# Editing a nanobody against a Methanoplanus PAS domain-containing protein

The target is a PAS domain-containing protein from Methanoplanus, possibly a single domain of it: MDFLRKKNDQSRLYRFAFHYSPVGICIISHPDFEILEINRSFTEMVCSGADVKGKLFSSVWEKTKERDILMTGIVRNGVFGWERLKLKGPEDSGSVYLVHGVMFDDSYIMISVKIPEET

The starting nanobody, numbered sequentially along its chain, is: QVQLQESGGGLVQAGGSLRLSCAASGSLFRRMEYGWYRQAPGKQRELVAHSRNPDRLDYADSVKGRFTISRDNAKNTVYLQMNSLKPEDTAVYYCNAVLPLGFGIEENYWGQGTQVTVSS

Modelled complex:
């Protein structure tokens, strides 16, 4: 087995797991808050299918108290959630998501979202 | 909370060198941006050097080529290496740390300052 082919096969499986996950996932940089990776589920749930990779995370959710609580929790504590948050895109009144965030390597933030069950 | 403590200031002859240190407390060291500012008597505090991360450094024009900002993650310490010092570099030097929270939100921390005096 070619060492490079084995490594490439593993990377392909990780990309499939990322994009086929039913959980919306977005990875952003710290301190620039640039969108580095975004999966299909996050794009459909939060971005209405728009391709926002490479843009600032402010293009996804506007500044609100709940967004600031999320970001502060992640950056200070390394983890946030799962919590229900109302988060507002640039041209909507806001939607409720179940949100989790984690910081890794002190440089990356992974935000995970689900649509909460109606209760 | 982050606390910053500068050291390494003192009296030096023109053309000499000094290395300033800024020790940062707490667990947030690697998540911070760091800067060195200076303030001469009767003047406004001015940016000298800024480190957004170890690879993205900015310097005031007046110190480019002479001063270098750097970090040691193992010691939670930021440095300012100052070479070819001039009398105009005489000031109190302050360490600054910024915790970026995104989109115009940040937390700022300042040290107490260390005096640098360059004699001709």
């Amino acid at each position: 087995m070619d060492f490079l082919r084995k490594k490439n096969d593993q990377s392909r499986l990780y990309r499939f797991a990322f994009h086929y996950s039913p959980v919306g996932i977005c990875i952003i940089s710290h301190p620039d808050f640039e969108i580095l990776e975004i999966n299909r589920s996050f794009t459909e749930m939060v971005c209405s299918g728009a391709d926002v990779k490479g843009k600032l995370f402010s293009s996804v959710w506007e500044k609100t108290k709940e967004r600031d609580i999320l970001m502060t929790g992640i950056v200070r504590n390394g983890v946030f959630g799962w919590e229900r948050l109302k988060l507002k895109g640039p041209e909507d009144s806001g939607s409720v998501y179940l949100v989790h965030g984690v910081m890794f390597d002190d440089s990356y933030i992974m935000i995970s979202v689900k649509i909460p069950e109606e209760t | 909370q982050v606390q910053l403590q500068e050291s390494g200031g003192g009296l030096v002859q023109a053309g000499g060198s000094l290395r300033l240190s800024c020790a940062a407390s707490g667990s947030l060291f690697r998540r911070m941006e760091y800067g060195w500012y200076r303030q001469a008597p009767g003047k406004q505090r001015e940016l000298v050097a800024h480190s957004r991360n170890p690879d993205r450094l900015d310097y005031a024009d007046s110190v480019k080529g002479r001063f270098t900002i750097s970090r040691d993650n193992a010691k939670n310490t930021v440095y300012l290496q100052m070479n070819s010092l001039k009398p105009e570099d005489t000031a109190v030097y302050y360490c600054n740390a910024v915790l970026p929270l995104g989109f115009g939100i940040e937390e700022n921390y300042w040290g107490q300052g260390t005096q640098v005096t360059v004699s001709s």

All structures and binding changes described here are computed predictions for each variant, not measurements.

## Round 1: G102A/G104D

The predicted affinity of the G102A/G104D variant, set against the starting design, comes out ahead. In the binder's CDR3, G104 has no stable contact, whereas D104 forms a salt bridge with the target's helical R67, despite lying near the like-charged D68. Binder A102 only grazes target F33 and M71, and binder I105 loses target K63. The salt bridge is a plausible source of the gain, but the two edits are not separated. Both enter the working design.

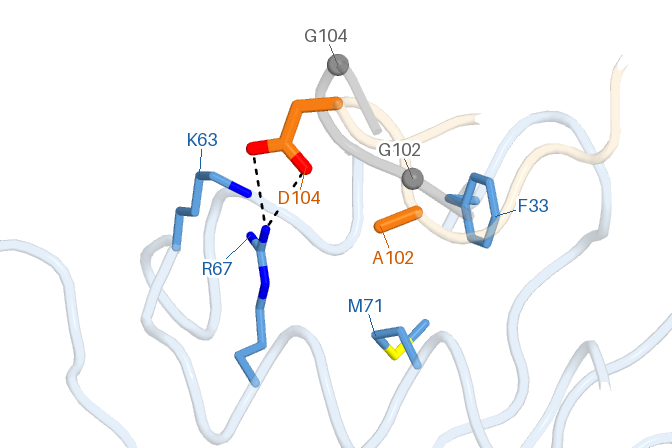
G102A/G104D beside target F33, K63, R67 and M71, with old side chains in gray, new ones in orange and target residues in blue. These views use one predicted model apiece and draw its polar contacts as dashes; the description keeps to bonds found in a majority of the models.

## Round 2: F103P

For F103P, the model expects binding to rise. The binder's phenylalanine lies against target F33, S58 and R67, and the smaller proline retains F33 and S58. Since the gain comes without added contact, it may reflect proline's restricted backbone holding CDR3 in a suitable shape. The edit is carried forward.

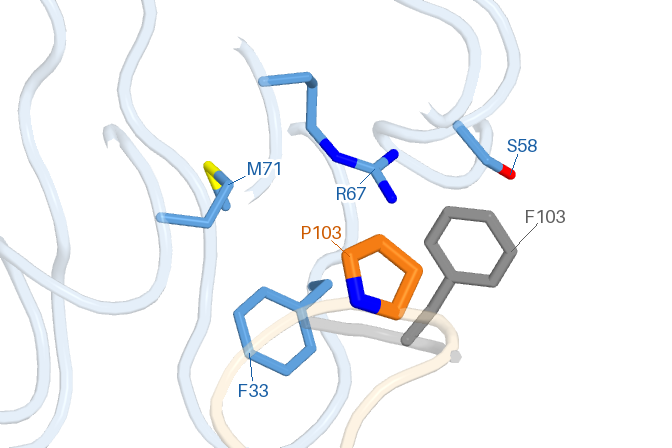
F103P with target F33, S58, R67 and M71.

## Round 3: L99F/P103L

If L99F/P103L is applied to the working design, binding is predicted to go down sharply. Binder F99 meets target V75 as the leucine does, while binder L103 keeps target F33 but exchanges S58 for L56. Binder L28, P100 and A102 also lose their respective contacts with target R76, F33 and M71. This spread of losses suggests that added bulk, the removal of proline or both disturb how the loop sits. Neither edit is kept.

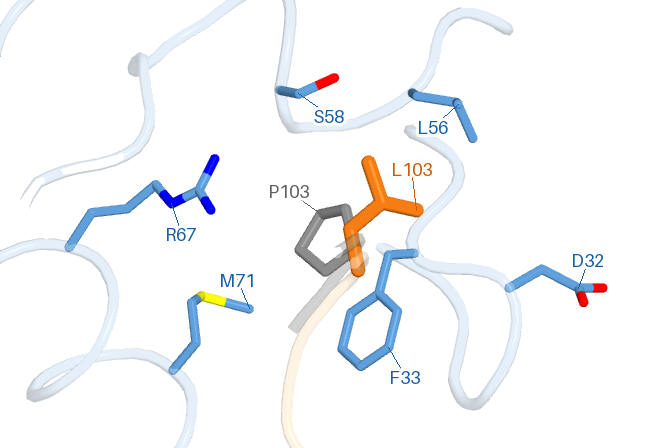
P103L among target D32, F33, L56, S58, R67 and M71.

## Round 4: R31F

If the binder undergoes R31F, its complex with the target is expected to form far less readily. In CDR1, R31 donates a hydrogen bond to the backbone of target V75, rests against target M103 and D106, and forms a salt bridge with that aspartate. Phenylalanine offers hydrophobic surface but no charge or hydrogen-bond donor, which probably accounts for the loss. The variant cannot be placed reliably on the target, and R31 stays.

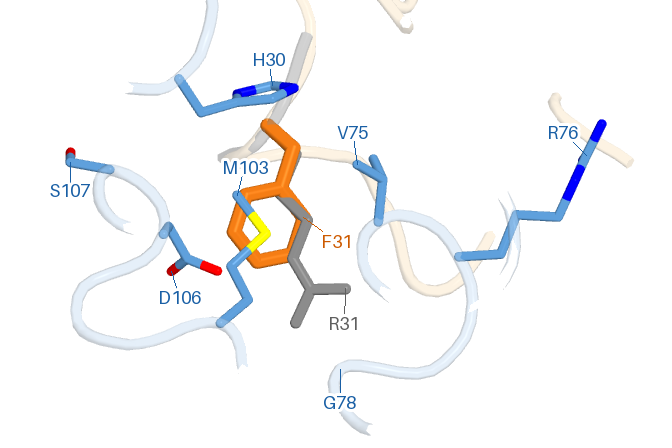
R31F laid onto the earlier design's pose, near target V75, R76, M103 and D106.

## Round 5: R31N/E107D

Set against the working design, the R31N/E107D variant comes out far behind in predicted affinity. Asparagine is neutral and much shorter than binder R31, making it a poor substitute as a partner for target D106. In CDR3, E107D preserves the charge that pairs with target R76 but shortens its reach. No dependable binding arrangement emerges, so these explanations rest on the old contacts alone. Both edits are dropped.

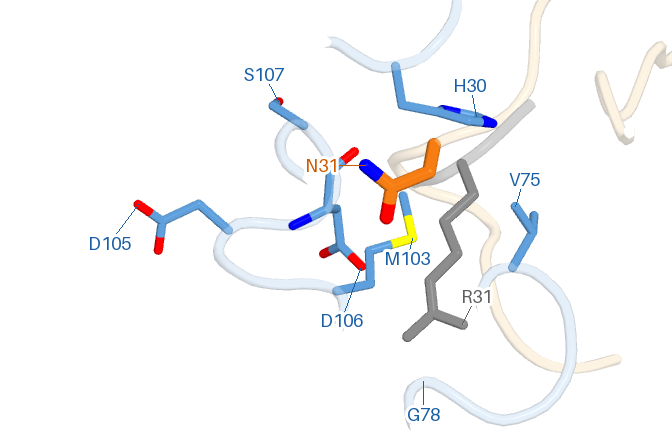
R31N superposed on the earlier design's pose, near target V75, G78, M103 and D106.

## Round 6: R30H/D104Y

For R30H/D104Y, the model expects binding to fall steeply. The new CDR1 histidine still touches target D106 but lacks the arginine's salt bridge. In CDR3, tyrosine gives up the aspartate's bridge to target R67 and its contact with K63, merely brushing L56 and S58. Binder I105 picks up target K63, while binder R52 leaves target P31. Losing charge pairs in both loops is the likely cost, though each edit's share is unknown. The working design is unchanged.

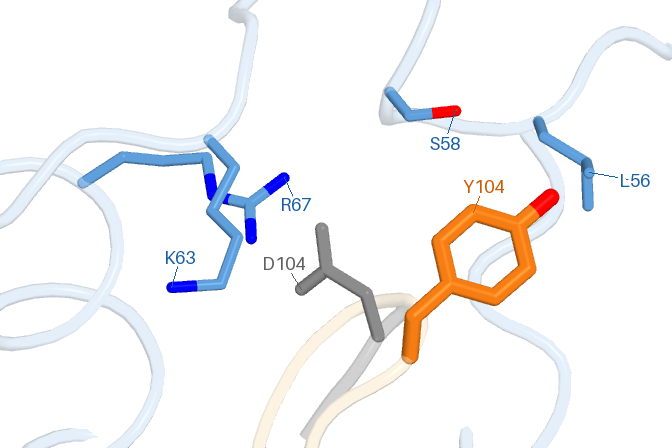
D104Y with target L56, S58, K63 and R67.

## Round 7: A102M/P103W

With A102M/P103W applied, predicted binding goes down. Binder A102 contacts only target M71, whereas methionine also reaches F33, F57, S58 and R67. The neighbouring tryptophan, however, meets target L56 in place of the proline's F33 and S58, and binder L101 loses target R76. Methionine appears to take over the surface that proline covers, and its broader packing may not repay the disturbance to the loop. The pair is set aside.

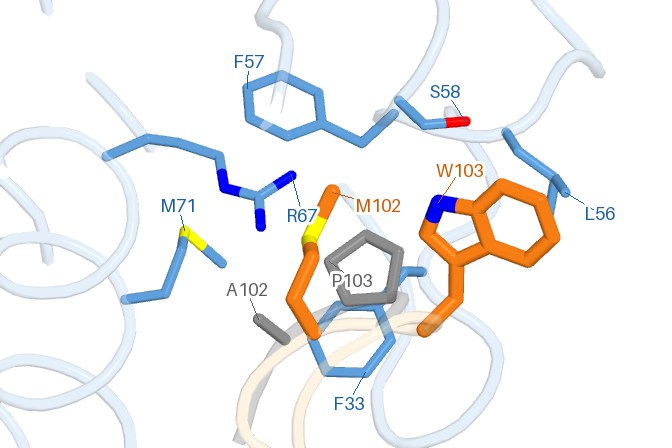
A102M/P103W among target F33, L56, F57, S58, R67 and M71.

## Round 8: L101H

If the binder undergoes L101H, the modelled complex forms less readily. L101 in CDR3 lies along the target helix at T72, V75 and R76. Histidine keeps T72 and R76 and adds a hydrogen bond to T72, but loses V75. Elsewhere, binder R31 gains a hydrogen bond to the backbone of target R76, and binder P103 leaves target S58. The new polar bonds seem not to compensate for leucine's hydrophobic fit against valine, and L101 remains.

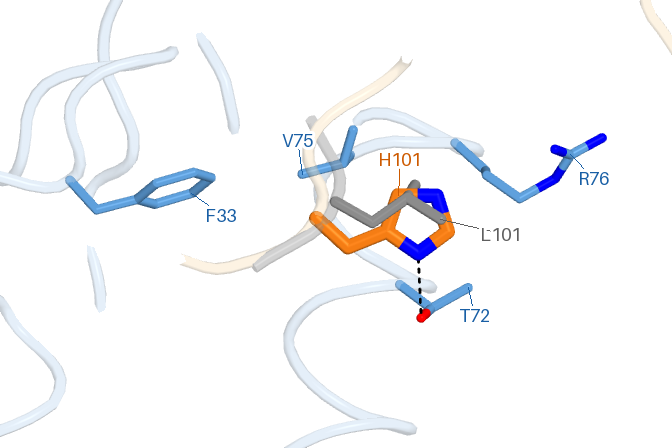
L101H with target F33, T72, V75 and R76.

## Round 9: R52I/A102G

The computed affinity of the R52I/A102G variant comes out ahead of the working design's. In CDR2, isoleucine retains the contact with target P31 while surrendering the arginine's salt bridge to D32. The restored glycine in CDR3 only skims target F33 and M71, and binder P103 now reaches target R67. A compact hydrophobic residue may suit target P31, or glycine may let the loop settle closer, but neither effect is isolated. Both edits are adopted, so the working design now carries R52I/F103P/G104D.

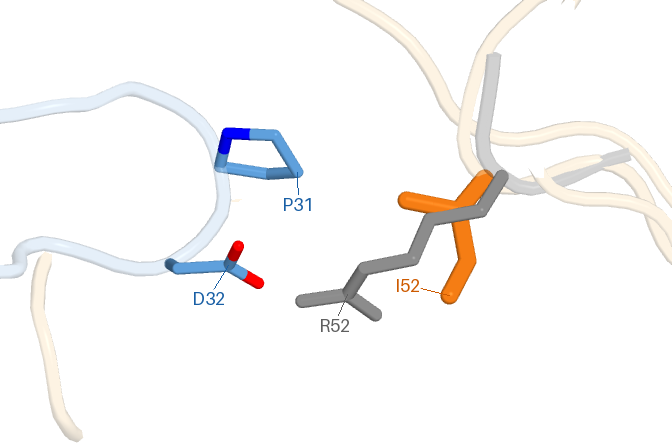
R52I beside target P31 and D32.

## Round 10: R30Y/R31N

For R30Y/R31N, the model expects a large fall in binding. Both CDR1 arginines form salt bridges with target D106, and without them the binder adopts a different pose. There, binder Y30 grazes target E83, while binder N31 contacts target F80 and hydrogen-bonds to E83 and the G81 backbone. The shift suggests that the arginines help to fix the nanobody's position on the target. Both arginines are retained.

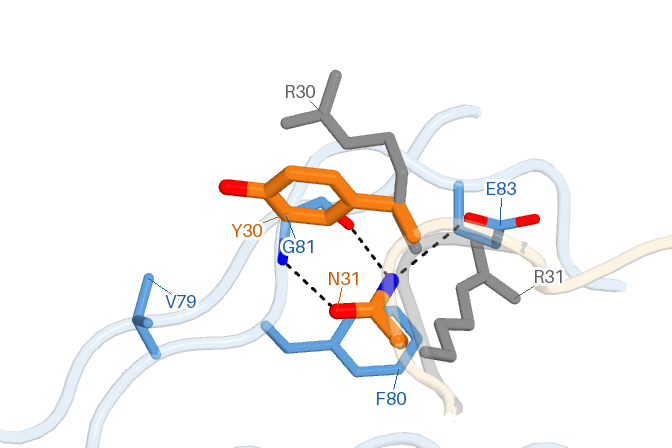
R30Y/R31N with the old binder laid onto the new pose, beside target V79, F80, G81 and E83.

## Round 11: L101N

If L101N is applied, binding is expected to go down. Of the leucine's target partners, T72, V75 and R76, asparagine keeps only T72, although binder Y109 gains a hydrogen bond to target R76. As with histidine, a polar replacement loses V75, which strengthens the inference that this helical face favors a hydrophobic side chain. The edit is not kept.

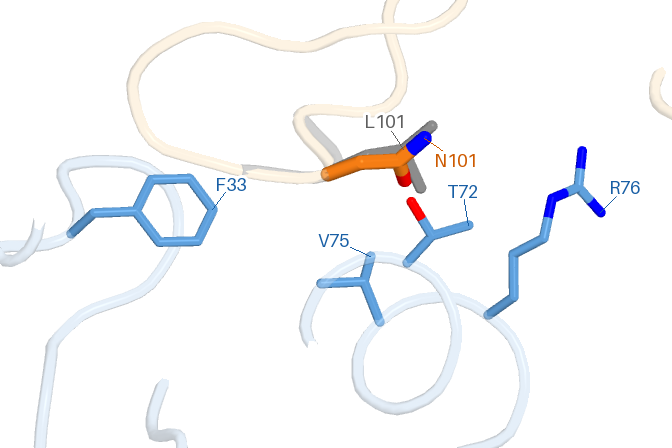
L101N with target F33, T72, V75 and R76.

## Round 12: E33I/G102A

After E33I/G102A, the complex is predicted to form about as readily as before. Isoleucine in CDR1 turns a glancing contact with target P31 into firmer packing, and alanine in CDR3 does the same at target M71. Binder P103 meanwhile loses target R67. These changes may cancel, or each may matter little. The working design keeps E33 and G102.

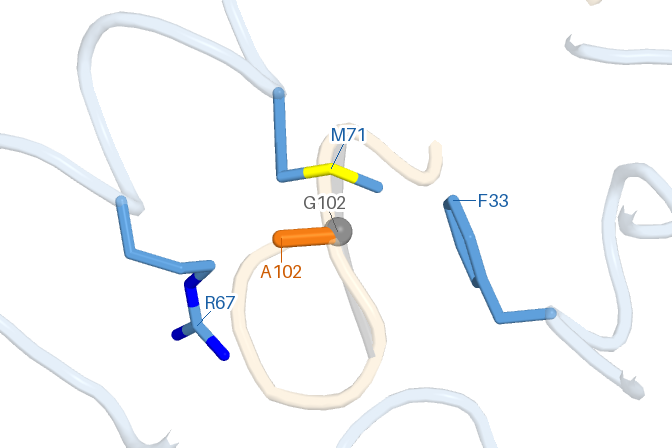
G102A beside target F33, R67 and M71.

## Round 13: R56K/I105Y

The predicted affinity of the R56K/I105Y variant comes out far behind that of the working design. Although lysine preserves the positive charge in CDR2, it does not maintain R56's salt bridge to target D32, perhaps because it lacks arginine's reach and broad guanidinium group. With R52 already replaced, that aspartate is left without a bridge from the binder. In CDR3, Y105 still meets target D68, but binder L101 loses target R76, which gains a hydrogen bond from binder Y109, and binder P103 loses target R67. Either the broken bridge or the bulky tyrosine could be responsible, and both edits are discarded.

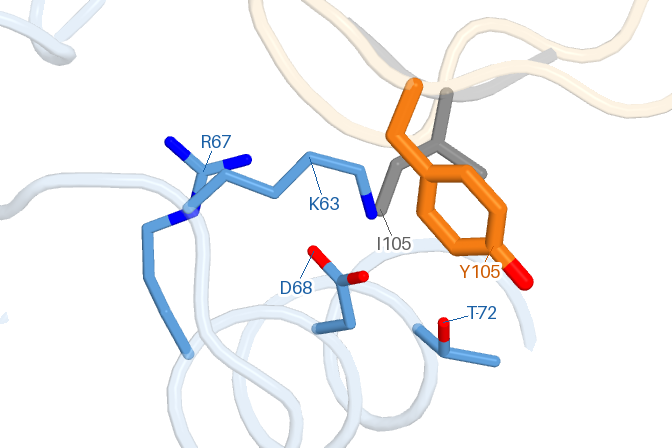
I105Y with target K63, R67, D68 and T72.

## Round 14: D104K

For D104K, binding is expected to fall. Lysine keeps the contact with target K63 and removes the like-charge pairing with D68, but it forfeits the salt bridge to R67. Binder P103 gains a backbone hydrogen bond to target R67 and trades S58 for M71, while binder L99 loses target V75. This lone edit suggests that attraction to R67 outweighs repulsion from D68, and the binder's aspartate stays.

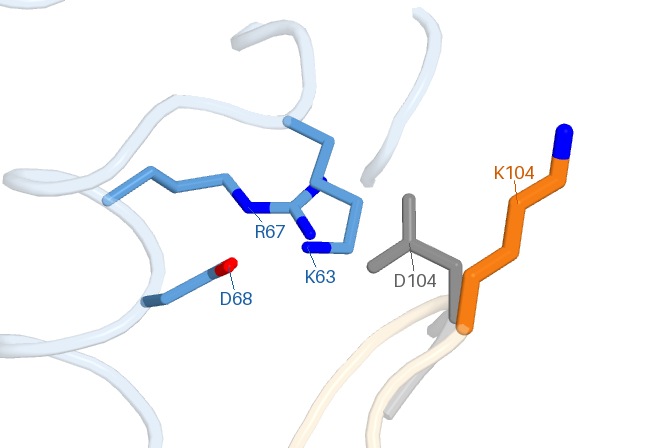
D104K beside target K63, R67 and D68.

## Round 15: R31N/L101W

If R31N/L101W is applied to the binder, predicted binding goes down a long way. The edits remove the arginine that links target V75, M103 and D106, and substitute a large indole for the leucine on the target helix. The model finds no trustworthy placement for the variant. Because every earlier variant lacking R31 also fares very poorly, the result says little about tryptophan itself. Neither edit goes forward.

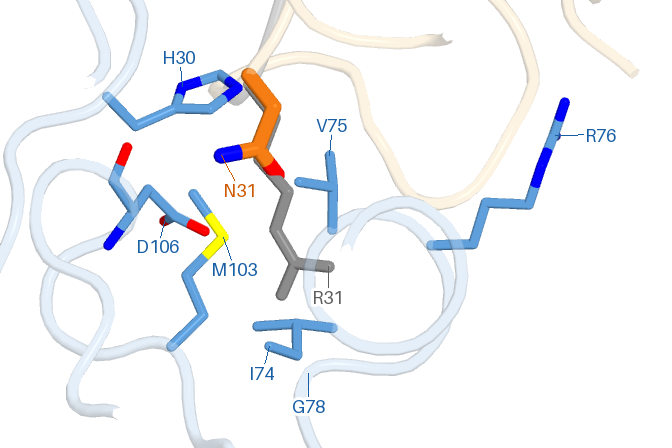
R31N laid onto the earlier design's pose, near target I74, V75, R76, M103 and D106.

## Round 16: G102W/D104A

If the binder undergoes G102W/D104A, its complex is predicted to form much less readily. Alanine cannot reproduce the aspartate's salt bridge to target R67, and tryptophan may crowd the space beside target F33 and M71, which glycine only skims. The variant's position is too uncertain to confirm either explanation. The working design stands.

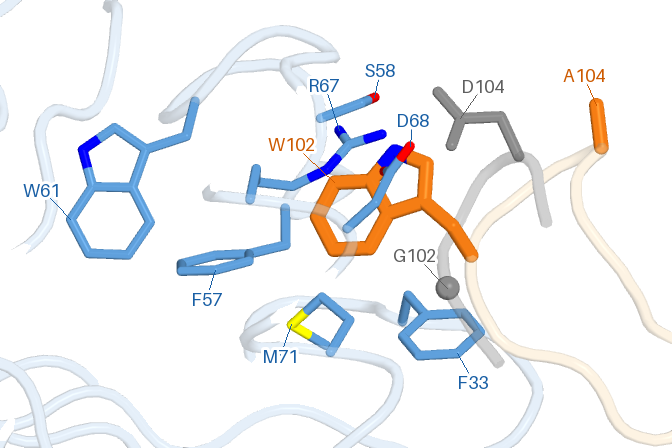
G102W/D104A among target F33, F57, S58, W61, R67, D68 and M71.

## Round 17: N53T/G102A

The modelled affinity of the N53T/G102A variant, set against the working design, comes out about even. N53 in CDR2 has no lasting target contact, whereas threonine rests against target P31. Binder A102 again meets target M71, and binder P103 again loses target R67. As in round 12, extra packing at these sites brings no clear net benefit, and the edits are not adopted.

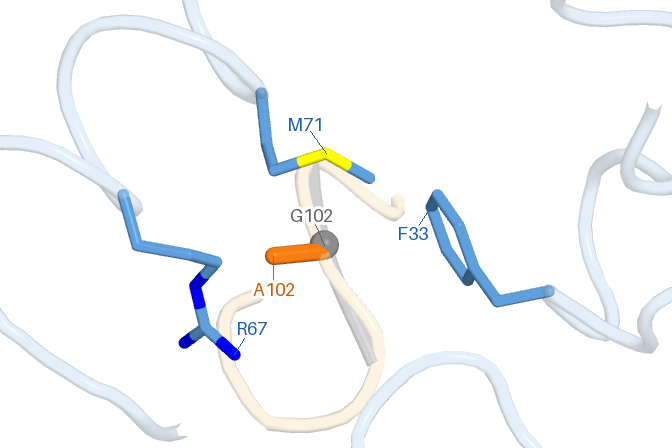
G102A with target F33, R67 and M71.

## Round 18: N53T/I105L

For N53T/I105L, the model expects binding to hold. Binder T53 again reaches target P31, and leucine in CDR3 lies against target D68 as its isomer does. Contact with target R76 passes from binder L101 to L99. The loop seems to absorb this modest change of shape, but with no clear gain the working design stays as it is.

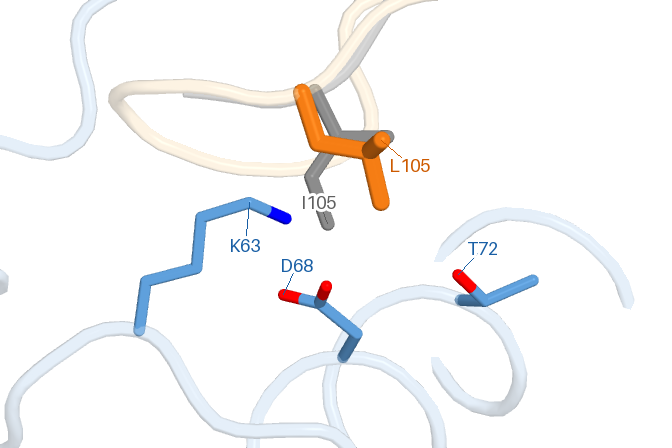
I105L beside target K63, D68 and T72.

## Round 19: D55S/I105L

If D55S/I105L is applied, predicted binding stays roughly flat. Neither aspartate nor serine at this CDR2 position engages the target steadily, and binder L105 preserves the contact with target D68. Binder L101 loses target R76 without evident cost, so that loss alone is unlikely to explain round 13. The edits are not carried forward.

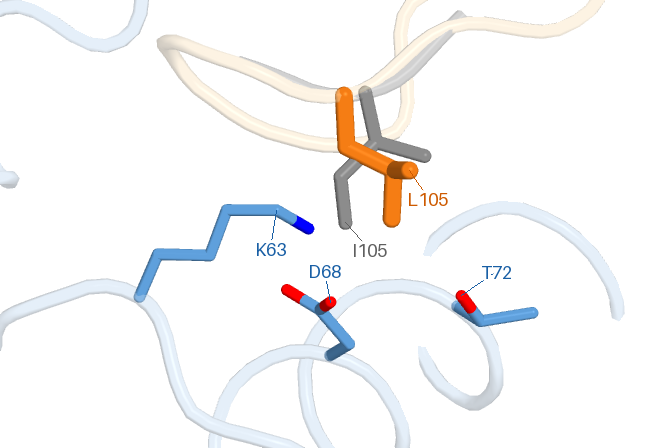
I105L with target K63, D68 and T72.

## The final design: R52I/F103P/G104D

The best design overall is the working design from round 9. It is predicted to bind far better than the starting nanobody, and its interface is modelled with confidence.

Its sequence is: QVQLQESGGGLVQAGGSLRLSCAASGSLFRRMEYGWYRQAPGKQRELVAHSINPDRLDYADSVKGRFTISRDNAKNTVYLQMNSLKPEDTAVYYCNAVLPLGPDIEENYWGQGTQVTVSS

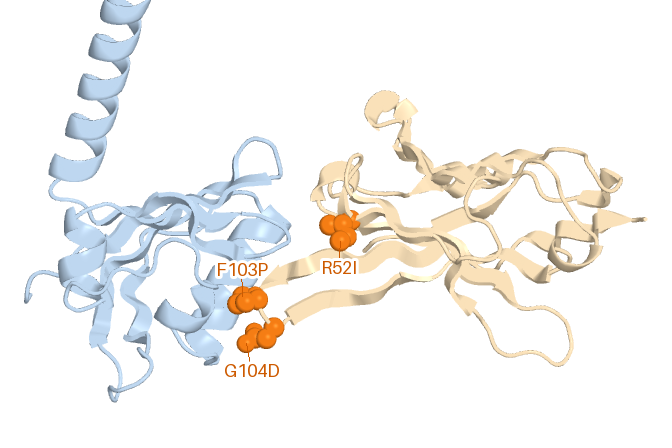
The whole final complex, with the target in pale blue, the binder in pale orange and the side chains of R52I/F103P/G104D as orange spheres.

The predictions favor a binder that matches the target's charges with all three loops. Binder R30 and R31 pair with target D106, binder R56 with target D32, and binder D104 and E107 with target R67 and R76, respectively. Single edits support an arginine at 31, which also bonds to the backbone of target V75, and an acidic residue at 104. The case for R30, R56 and E107 is less direct, since each is changed only alongside another edit.

The predictions also favor moderately sized nonpolar side chains in CDR3. Binder L99 and L101 cover target V75, binder P100 lies against target H30, P31 and F33, and proline at 103 serves better than phenylalanine beside target F33 and S58. The binder appears to accept glycine or alanine at 102, isoleucine or leucine at 105, and isoleucine at 52 against target P31. The variants carrying E33I, N53T or D55S leave predicted binding about the same.

The changes to avoid, on these predictions, are replacing binder R31, reversing the charge at 104 and making 101 polar. Bulkier residues at binder positions 99, 102, 103 and 105 also warrant caution, although that evidence comes mainly from paired edits. Added contacts alone do not assure a predicted gain, and the favored designs keep a compact CDR3 while supplying oppositely charged partners for target D32, R67 and D106.